# Redesigning a nanobody against a DUF2249 domain-containing protein from Pseudomonadota

Target sequence: METLDVRGLPPPEPFERIMAALDVLPAGEALEVLIHREPFPLYDWLRERGWAWTAKREDFSGYEQFRLHIAAAGQTS

Starting nanobody, numbered sequentially along the chain: QVQLQESGGGLVQAGGSLRLSCAASGSSLSLYVVGWYRQAPGKQREFVAISNGGRTKYAGSVKGRFTISRDNAKNTVYLQMNSLEPEDTAVYYCNVMNLYEKYWGQGTQVTVSA

Predicted structure:
Amino acid sequence: METLDVRGLPPPEPFERIMAALDVLPAGEALEVLIHREPFPLYDWLRERGWAWTAKREDFSGYEQFRLHIAAAGQTS
Amino acid sequence: QVQLQESGGGLVQAGGSLRLSCAASGSSLSLYVVGWYRQAPGKQREFVAISNGGRTKYAGSVKGRFTISRDNAKNTVYLQMNSLEPEDTAVYYCNVMNLYEKYWGQGTQVTVSA
């Protein structure tokens, strides 16, 4: 599983990179993404396109981030 | 806050062409991924086209017939629709989004007669 870190990138680049990574994601694999705020519009887009995801807020001293795991709907991990 | 206004819809015979426009105000389109969606009566809204950092992607049903483009100087997104079929009849919506913001236009009706 490869981790895509889009924290600090200017819009719309984080979204563009996530879409590009999903376009080439092999069947049965998942994409891990790091972002600095919860991306509610991305969740709608993922659902509409047949992706499943989980999101975990991670807190550190002085900042927070969200770690997403994205895979084709129906995949177990 | 982004406002989107579609125009260019109408009635056209099968085989004809239309060009839809979506004028944006309130922010530059360069900050967003832009796209077109459509909704026929009694159906769910469906993806038509998206423009993403110089890449374009189309629904299979419109590939080769429709072209999305943008003019950053006019802050406007276009959908060129060629070889129109009755099945293309729908309200067409433009959409802009990034990870944190999503905006929709109010839609423009396209009707394709046999």
């Amino acid at each position: 599983m490869e981790t895509l870190d889009v924290r600090g990138l200017p819009p719309p680049e984080p979204f563009e990179r996530i879409m590009a990574a999903l376009d080439v994601l092999p069947a049965g694999e998942a994409l891990e993404v790091l972002i600095h705020r919860e991306p509610f519009p991305l969740y709608d887009w993922l659902r509409e396109r047949g992706w499943a995801w989980t999101a975990k807020r991670e807190d550190f001293s002085g900042y927070e981030q969200f770690r997403l795991h994205i895979a084709a709907a129906g995949q177990t991990s | 806050q982004v406002q989107l206004q579609e125009s260019g819809g109408g009635l056209v015979q099968a085989g004809g062409s239309l060009r839809l426009s979506c004028a944006a105000s309130g922010s530059s389109l360069s900050l967003y991924v832009v796209g077109w969606y459509r909704q026929a009566p009694g159906k769910q809204r469906e993806f038509v086209a998206i423009s993403n950092g110089g890449r374009t992607k189309y629904a299979g049903s419109v590939k080769g017939r429709f072209t999305i483009s943008r003019d950053n100087a006019k802050n406007t997104v276009y959908l060129q629709m060629n070889s129109l079929e009755p099945e293309d009849t729908a309200v067409y919506y433009c959409n802009v989004m990034n990870l944190y913001e999503k905006y929709w236009g109010q839609g423009t009706q396209v009707t394709v007669s046999a």

All structures and binding effects described here are computed predictions, not measurements.

## Tyr100→Lys

The nanobody's Tyr100, in CDR3, lies against the target's Arg37, Glu38 and Pro39. According to the structural model, lysine here sharply decreases binding. The variant cannot be placed reliably on the target, perhaps because a thin, charged chain is a poor substitute for a broad ring.

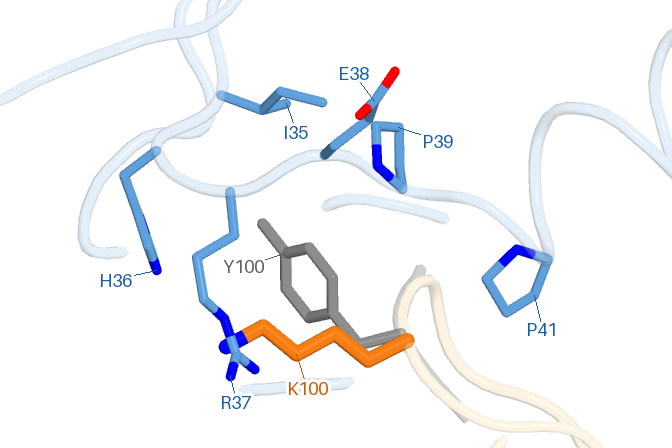
Tyr100→Lys overlaid on the earlier pose near Arg37, Glu38 and Pro39, with the old side chain gray, the new one orange and target residues blue. Each close-up shows one of several predicted models, with close polar atoms joined by dashes; only those that persist from model to model count as bonds in the text.

## Arg55→Thr

Arg55, in CDR2, only grazes the target's Ala20. The predicted effect of threonine, judged against the incumbent (the best design so far), is neutral. It makes no lasting contact, but there was little to lose.

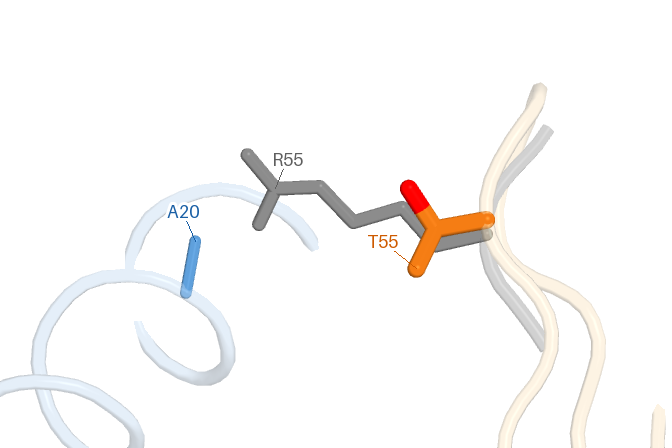
Arg55→Thr beside the target's Ala20.

## Arg55→Ala

The same arginine, with its slight touch on Ala20, now becomes alanine. Predicted affinity is similar to the incumbent's. Alanine also has no consistent target contact, suggesting that this side chain contributes little in the starting design.

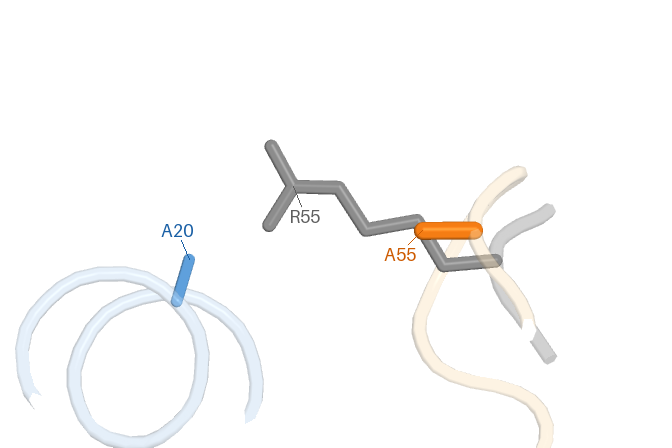
Arg55→Ala beside the target's Ala20.

## Tyr32→His

Tyr32, in CDR1, brushes the target's Pro12. If histidine is introduced, the predicted verdict is a large impairment. No dependable binding arrangement emerges, which so faint an original contact does not explain.

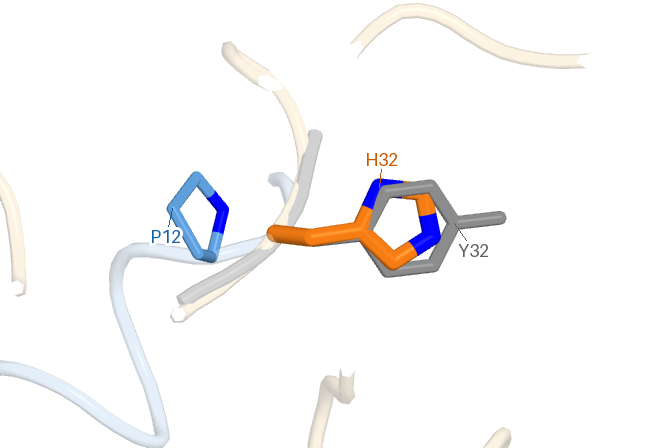
Tyr32→His near the target's Pro12.

## Val33→Pro

Val33, also in CDR1, rests on the target's helical Phe15 and Met19. In the model, proline greatly decreases binding, and the nanobody's placement becomes uncertain. Proline restricts the backbone and removes an amide hydrogen, which may distort this end of the loop.

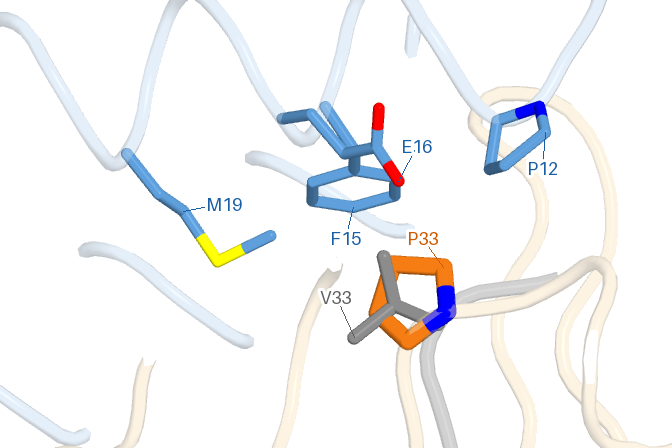
Val33→Pro facing the target's Phe15 and Met19.

## Lys102→Arg

Lys102, in CDR3, forms a salt bridge with the target's Asp44. The computed effect of arginine is a large improvement, and this design becomes the incumbent. The salt bridge moves to Glu48, a helical turn further along. Arginine's longer reach and broad charged tip probably suit that partner.

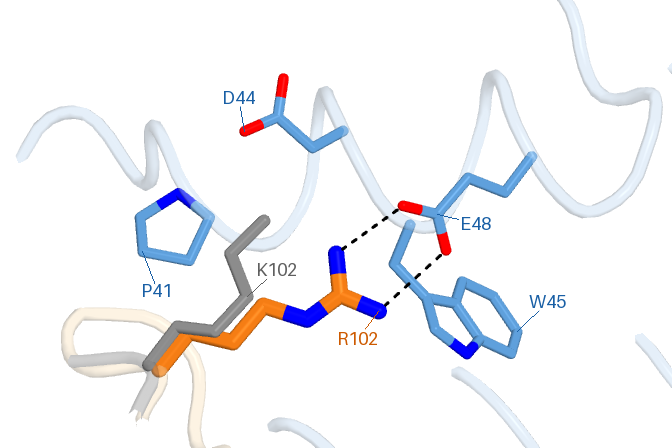
Lys102→Arg with the target's Pro41, Asp44, Trp45 and Glu48.

## Asn98→Ser

Asn98, in CDR3, sits against the target's Pro11. The serine variant has lower predicted affinity than the incumbent. It gives up Pro11 for glancing contacts with Phe15 and Pro41, and may be too short to fill the space.

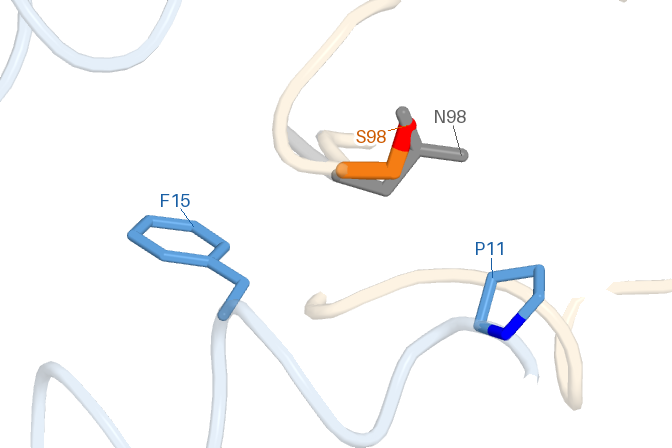
Asn98→Ser near the target's Pro11 and Phe15.

## Val33→Gly

Valine's contacts with the target's Phe15 and Met19 are at stake again. With glycine, the predicted verdict is an improvement, and the replacement joins Arg102 in the incumbent.

Gly33 only skims Phe15, but the interface shifts around it. The nanobody's Leu31 meets Pro11, its framework Tyr37 contacts and hydrogen bonds to Glu48, and its Lys57 no longer sits near the like-charged Arg49. Gly53's backbone hydrogen bond to Glu16 and Asn98's contact with Pro11 are lost. Removing the side chain may let the nanobody settle more comfortably against the target.

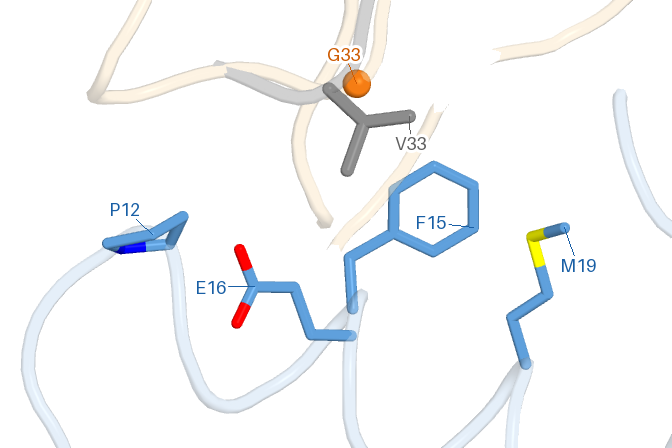
Val33→Gly facing the target's Phe15 and Met19.

## Ser30→Gln, Gly33→Asn and Gly53→Thr

The nanobody's Ser30, Gly33 and Gly53 lightly touch the target's Pro12, Phe15 and Glu16, respectively. The model says that replacing all three strongly decreases binding.

Gln30 stays marginal, Asn33 presses on Phe15, and Thr53 hydrogen bonds to Glu16 through backbone and side chain. However, Leu31 loses Pro11 and Tyr37 loses Glu48. Refilling position 33 may undo the earlier shift, though no single replacement can be blamed.

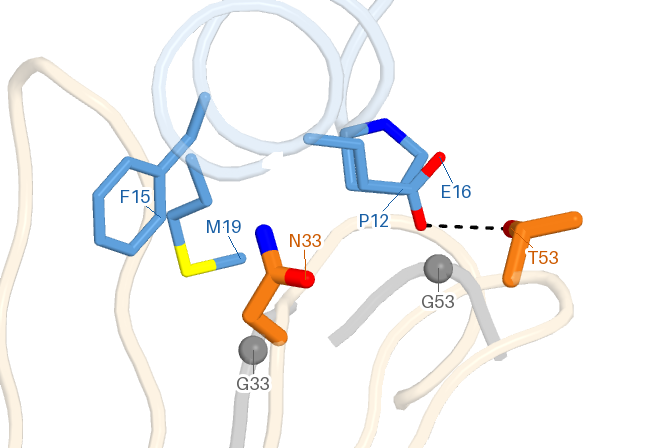
Gly33→Asn and Gly53→Thr near the target's Phe15, Glu16 and Met19.

## Ser30→Trp, Gly33→Phe and Met97→Tyr

Ser30 and Gly33 skim the target's Pro12 and Phe15, while Met97, in CDR3, nestles among Phe15, Pro41 and Trp45. The predicted effect of three aromatic replacements is a large reduction in binding. The model finds no convincing arrangement for the complex. Crowding around Phe15 is plausible, but the individual effects cannot be separated.

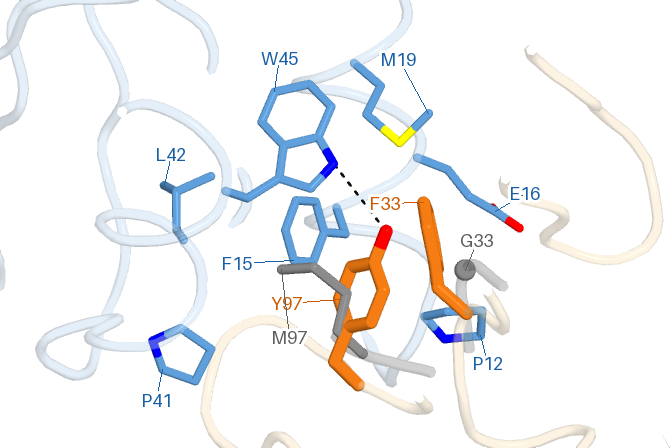
Met97→Tyr and Gly33→Phe around the target's Phe15, Pro41 and Trp45.

## Arg55→Ser, Tyr100→Phe and Arg102→Ser

In the current incumbent, Arg55 contacts the target's Ala20 and forms a salt bridge with Asp23. Tyr100 covers Ile35 and Arg37 through Pro39, while Arg102 touches Pro41 and pairs with Glu48. The triple variant has far lower predicted affinity.

Phe100 keeps tyrosine's contacts, Ser55 hydrogen bonds to Asp23, and Ser102 retains Pro41. Both salt bridges disappear, however, as does Tyr37's hydrogen bond to Glu48. Weaker pairing with these acidic residues is the likeliest cause, though it is not tested alone.

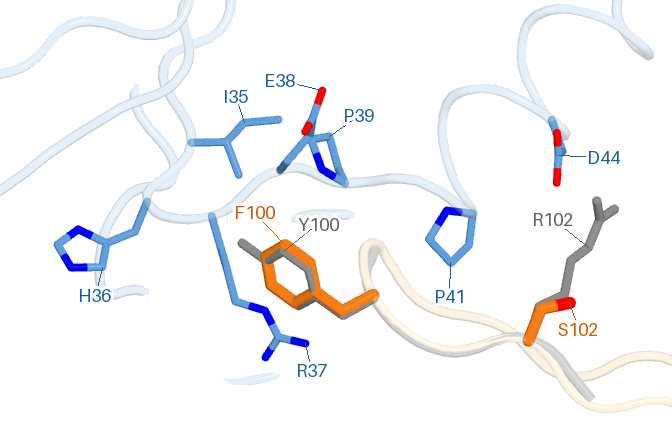
Tyr100→Phe and Arg102→Ser near the target's Arg37, Pro39, Pro41 and Asp44.

## Tyr100→Lys alongside Gly33 and Arg102

Tyr100 lies across the target's Ile35, Arg37, Glu38 and Pro39 in this incumbent. If lysine is introduced here, the predicted verdict is again a severe impairment, with no trustworthy placement. Even with Glu38 nearby, a positive charge apparently cannot make up for the ring.

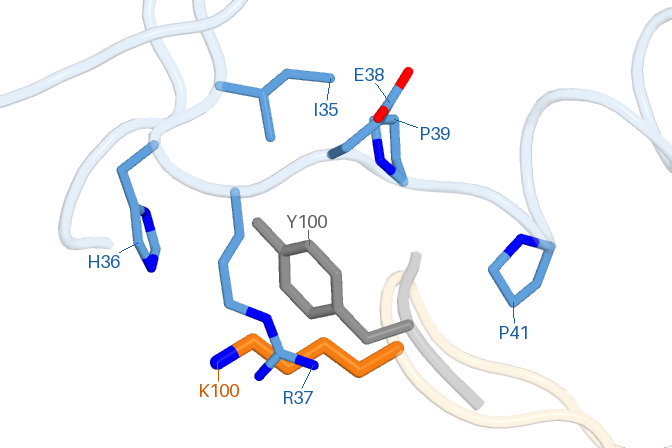
Tyr100→Lys overlaid on the earlier pose near the target's Ile35, Arg37, Glu38 and Pro39.

## Ser30→Lys

Ser30, in CDR1, just reaches the target's Pro12. According to the model, lysine leaves binding essentially unaffected, so the incumbent stays. The contact remains faint, consistent with a position at the rim of the interface.

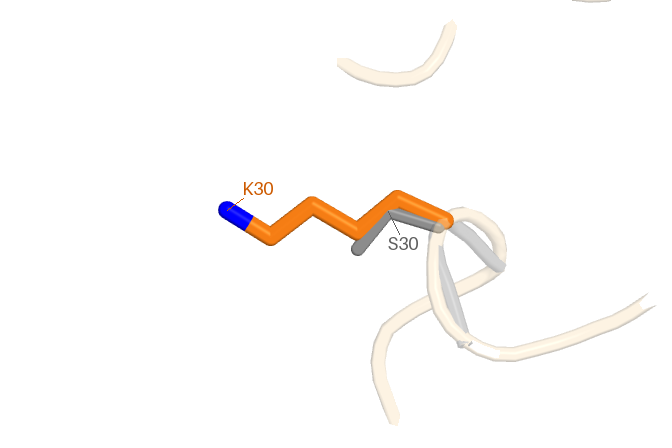
Ser30→Lys, with no target residue close enough to be drawn.

## Val34→Ala, Lys57→Asn and Tyr100→Trp

Val34, in CDR1, has no regular target contact. Lys57, in CDR2, leans on the target's Met19 and pairs with Asp23, while Tyr100 covers Ile35 and Arg37 through Pro39. The computed effect of the three replacements is an improvement, and all pass into the incumbent.

Trp100 spreads over Pro11, Pro14, Ile35, His36, Arg37 and Pro39, and hydrogen bonds to Arg37's backbone. Asn57 keeps Met19 and hydrogen bonds to both Asp23 and Arg49. Ala34 stays out of contact, and Leu31 loses its firm contact with Pro11. A larger ring plausibly suits the proline-rich surface, and a neutral amide can serve both an acidic and a basic neighbor, but the credit belongs to the set.

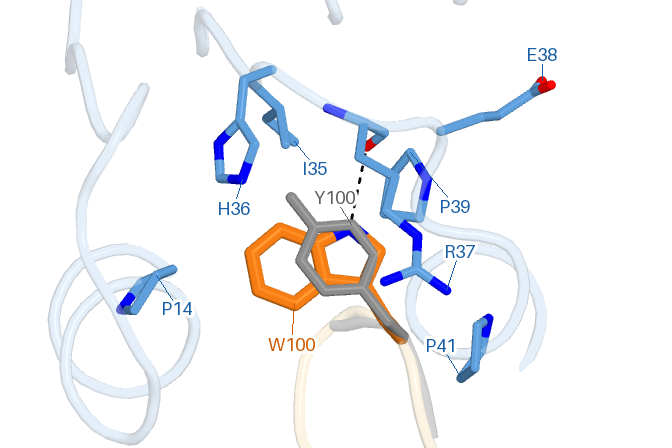
Tyr100→Trp among the target's Pro14, Ile35, His36, Arg37 and Pro39.

## Ser30→Tyr, Asn52→His and Leu99→Ile

Ser30 grazes the target's Pro12. Asn52, in CDR2, contacts Phe15, Glu16 and Met19 and hydrogen bonds to Phe15's backbone. Leu99, in CDR3, sits among Pro14, Phe15, Ile18, Ile35 and Leu42. The variant replacing all three has much lower predicted affinity.

Tyr30 remains peripheral, His52 keeps only Met19, and Ile99 trades Ile18 for Pro39. Gly53 regains its backbone hydrogen bond to Glu16, but Asn57 loses Met19 and Trp100 loses Pro11 and Pro14. The new shapes at 52 and 99 may both disturb a close fit, though neither is isolated.

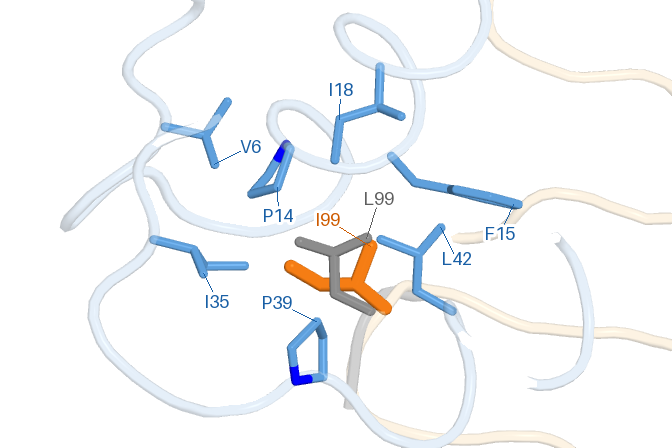
Leu99→Ile among the target's Pro14, Phe15, Ile18, Ile35, Pro39 and Leu42.

## Leu31→Tyr

Leu31, in CDR1, now only brushes the target's Pro11 and Pro12. With tyrosine, the predicted verdict is no real change, and the incumbent stands. The ring touches the same prolines just as lightly, so its extra surface seems to go unused.

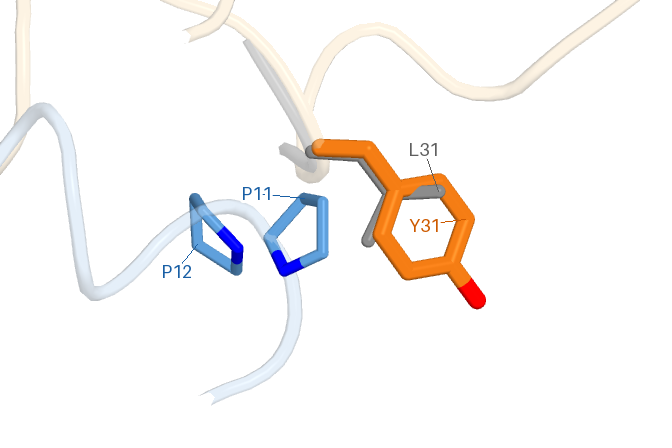
Leu31→Tyr beside the target's Pro11 and Pro12.

## What this target wants from a binder

The best design carries Val33→Gly, Val34→Ala, Lys57→Asn, Tyr100→Trp and Lys102→Arg. It is predicted to bind far better than the starting nanobody, with a confidently modelled interface.

Final sequence: QVQLQESGGGLVQAGGSLRLSCAASGSSLSLYGAGWYRQAPGKQREFVAISNGGRTNYAGSVKGRFTISRDNAKNTVYLQMNSLEPEDTAVYYCNVMNLWERYWGQGTQVTVSA

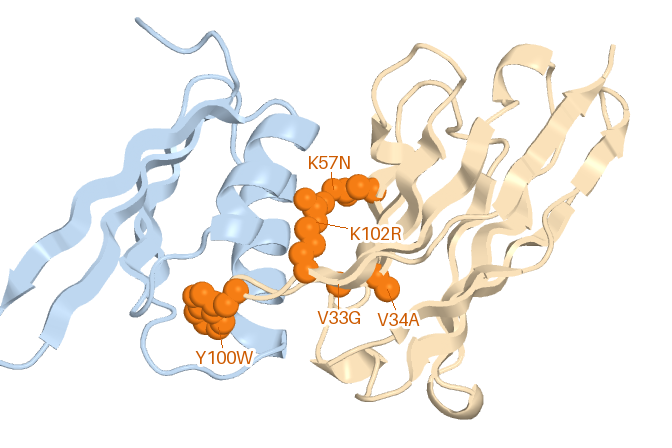
The final complex, with the target pale blue, the nanobody pale orange and the side chains that differ from the start as orange spheres.

The predictions favor a hydrophobic CDR3 center, with Met97 and Leu99 fitted around the target's Phe15 and Asn98 against Pro11. They favor a large aromatic at position 100, spanning the target's prolines and the stretch from Ile35 to Pro39. Glycine is preferred at 33, while Ile50 and Asn52 cover Phe15 and Met19.

Around that center, the predictions favor polar partners for the target's charges. Arg102, the largest gain from a single replacement, joins Tyr37 at Glu48. Arg55 and Asn57 meet Asp23, and Asn57 and the framework's Phe47 meet Arg49.

The predictions argue against lysine at 100, proline at 33, histidine at 32 and serine at 98. Combinations that refill position 33, remove the arginines at 55 and 102, or reshape 52 and 99 also fare badly. Positions 30 and 31 accept lysine and tyrosine, respectively, with no predicted gain.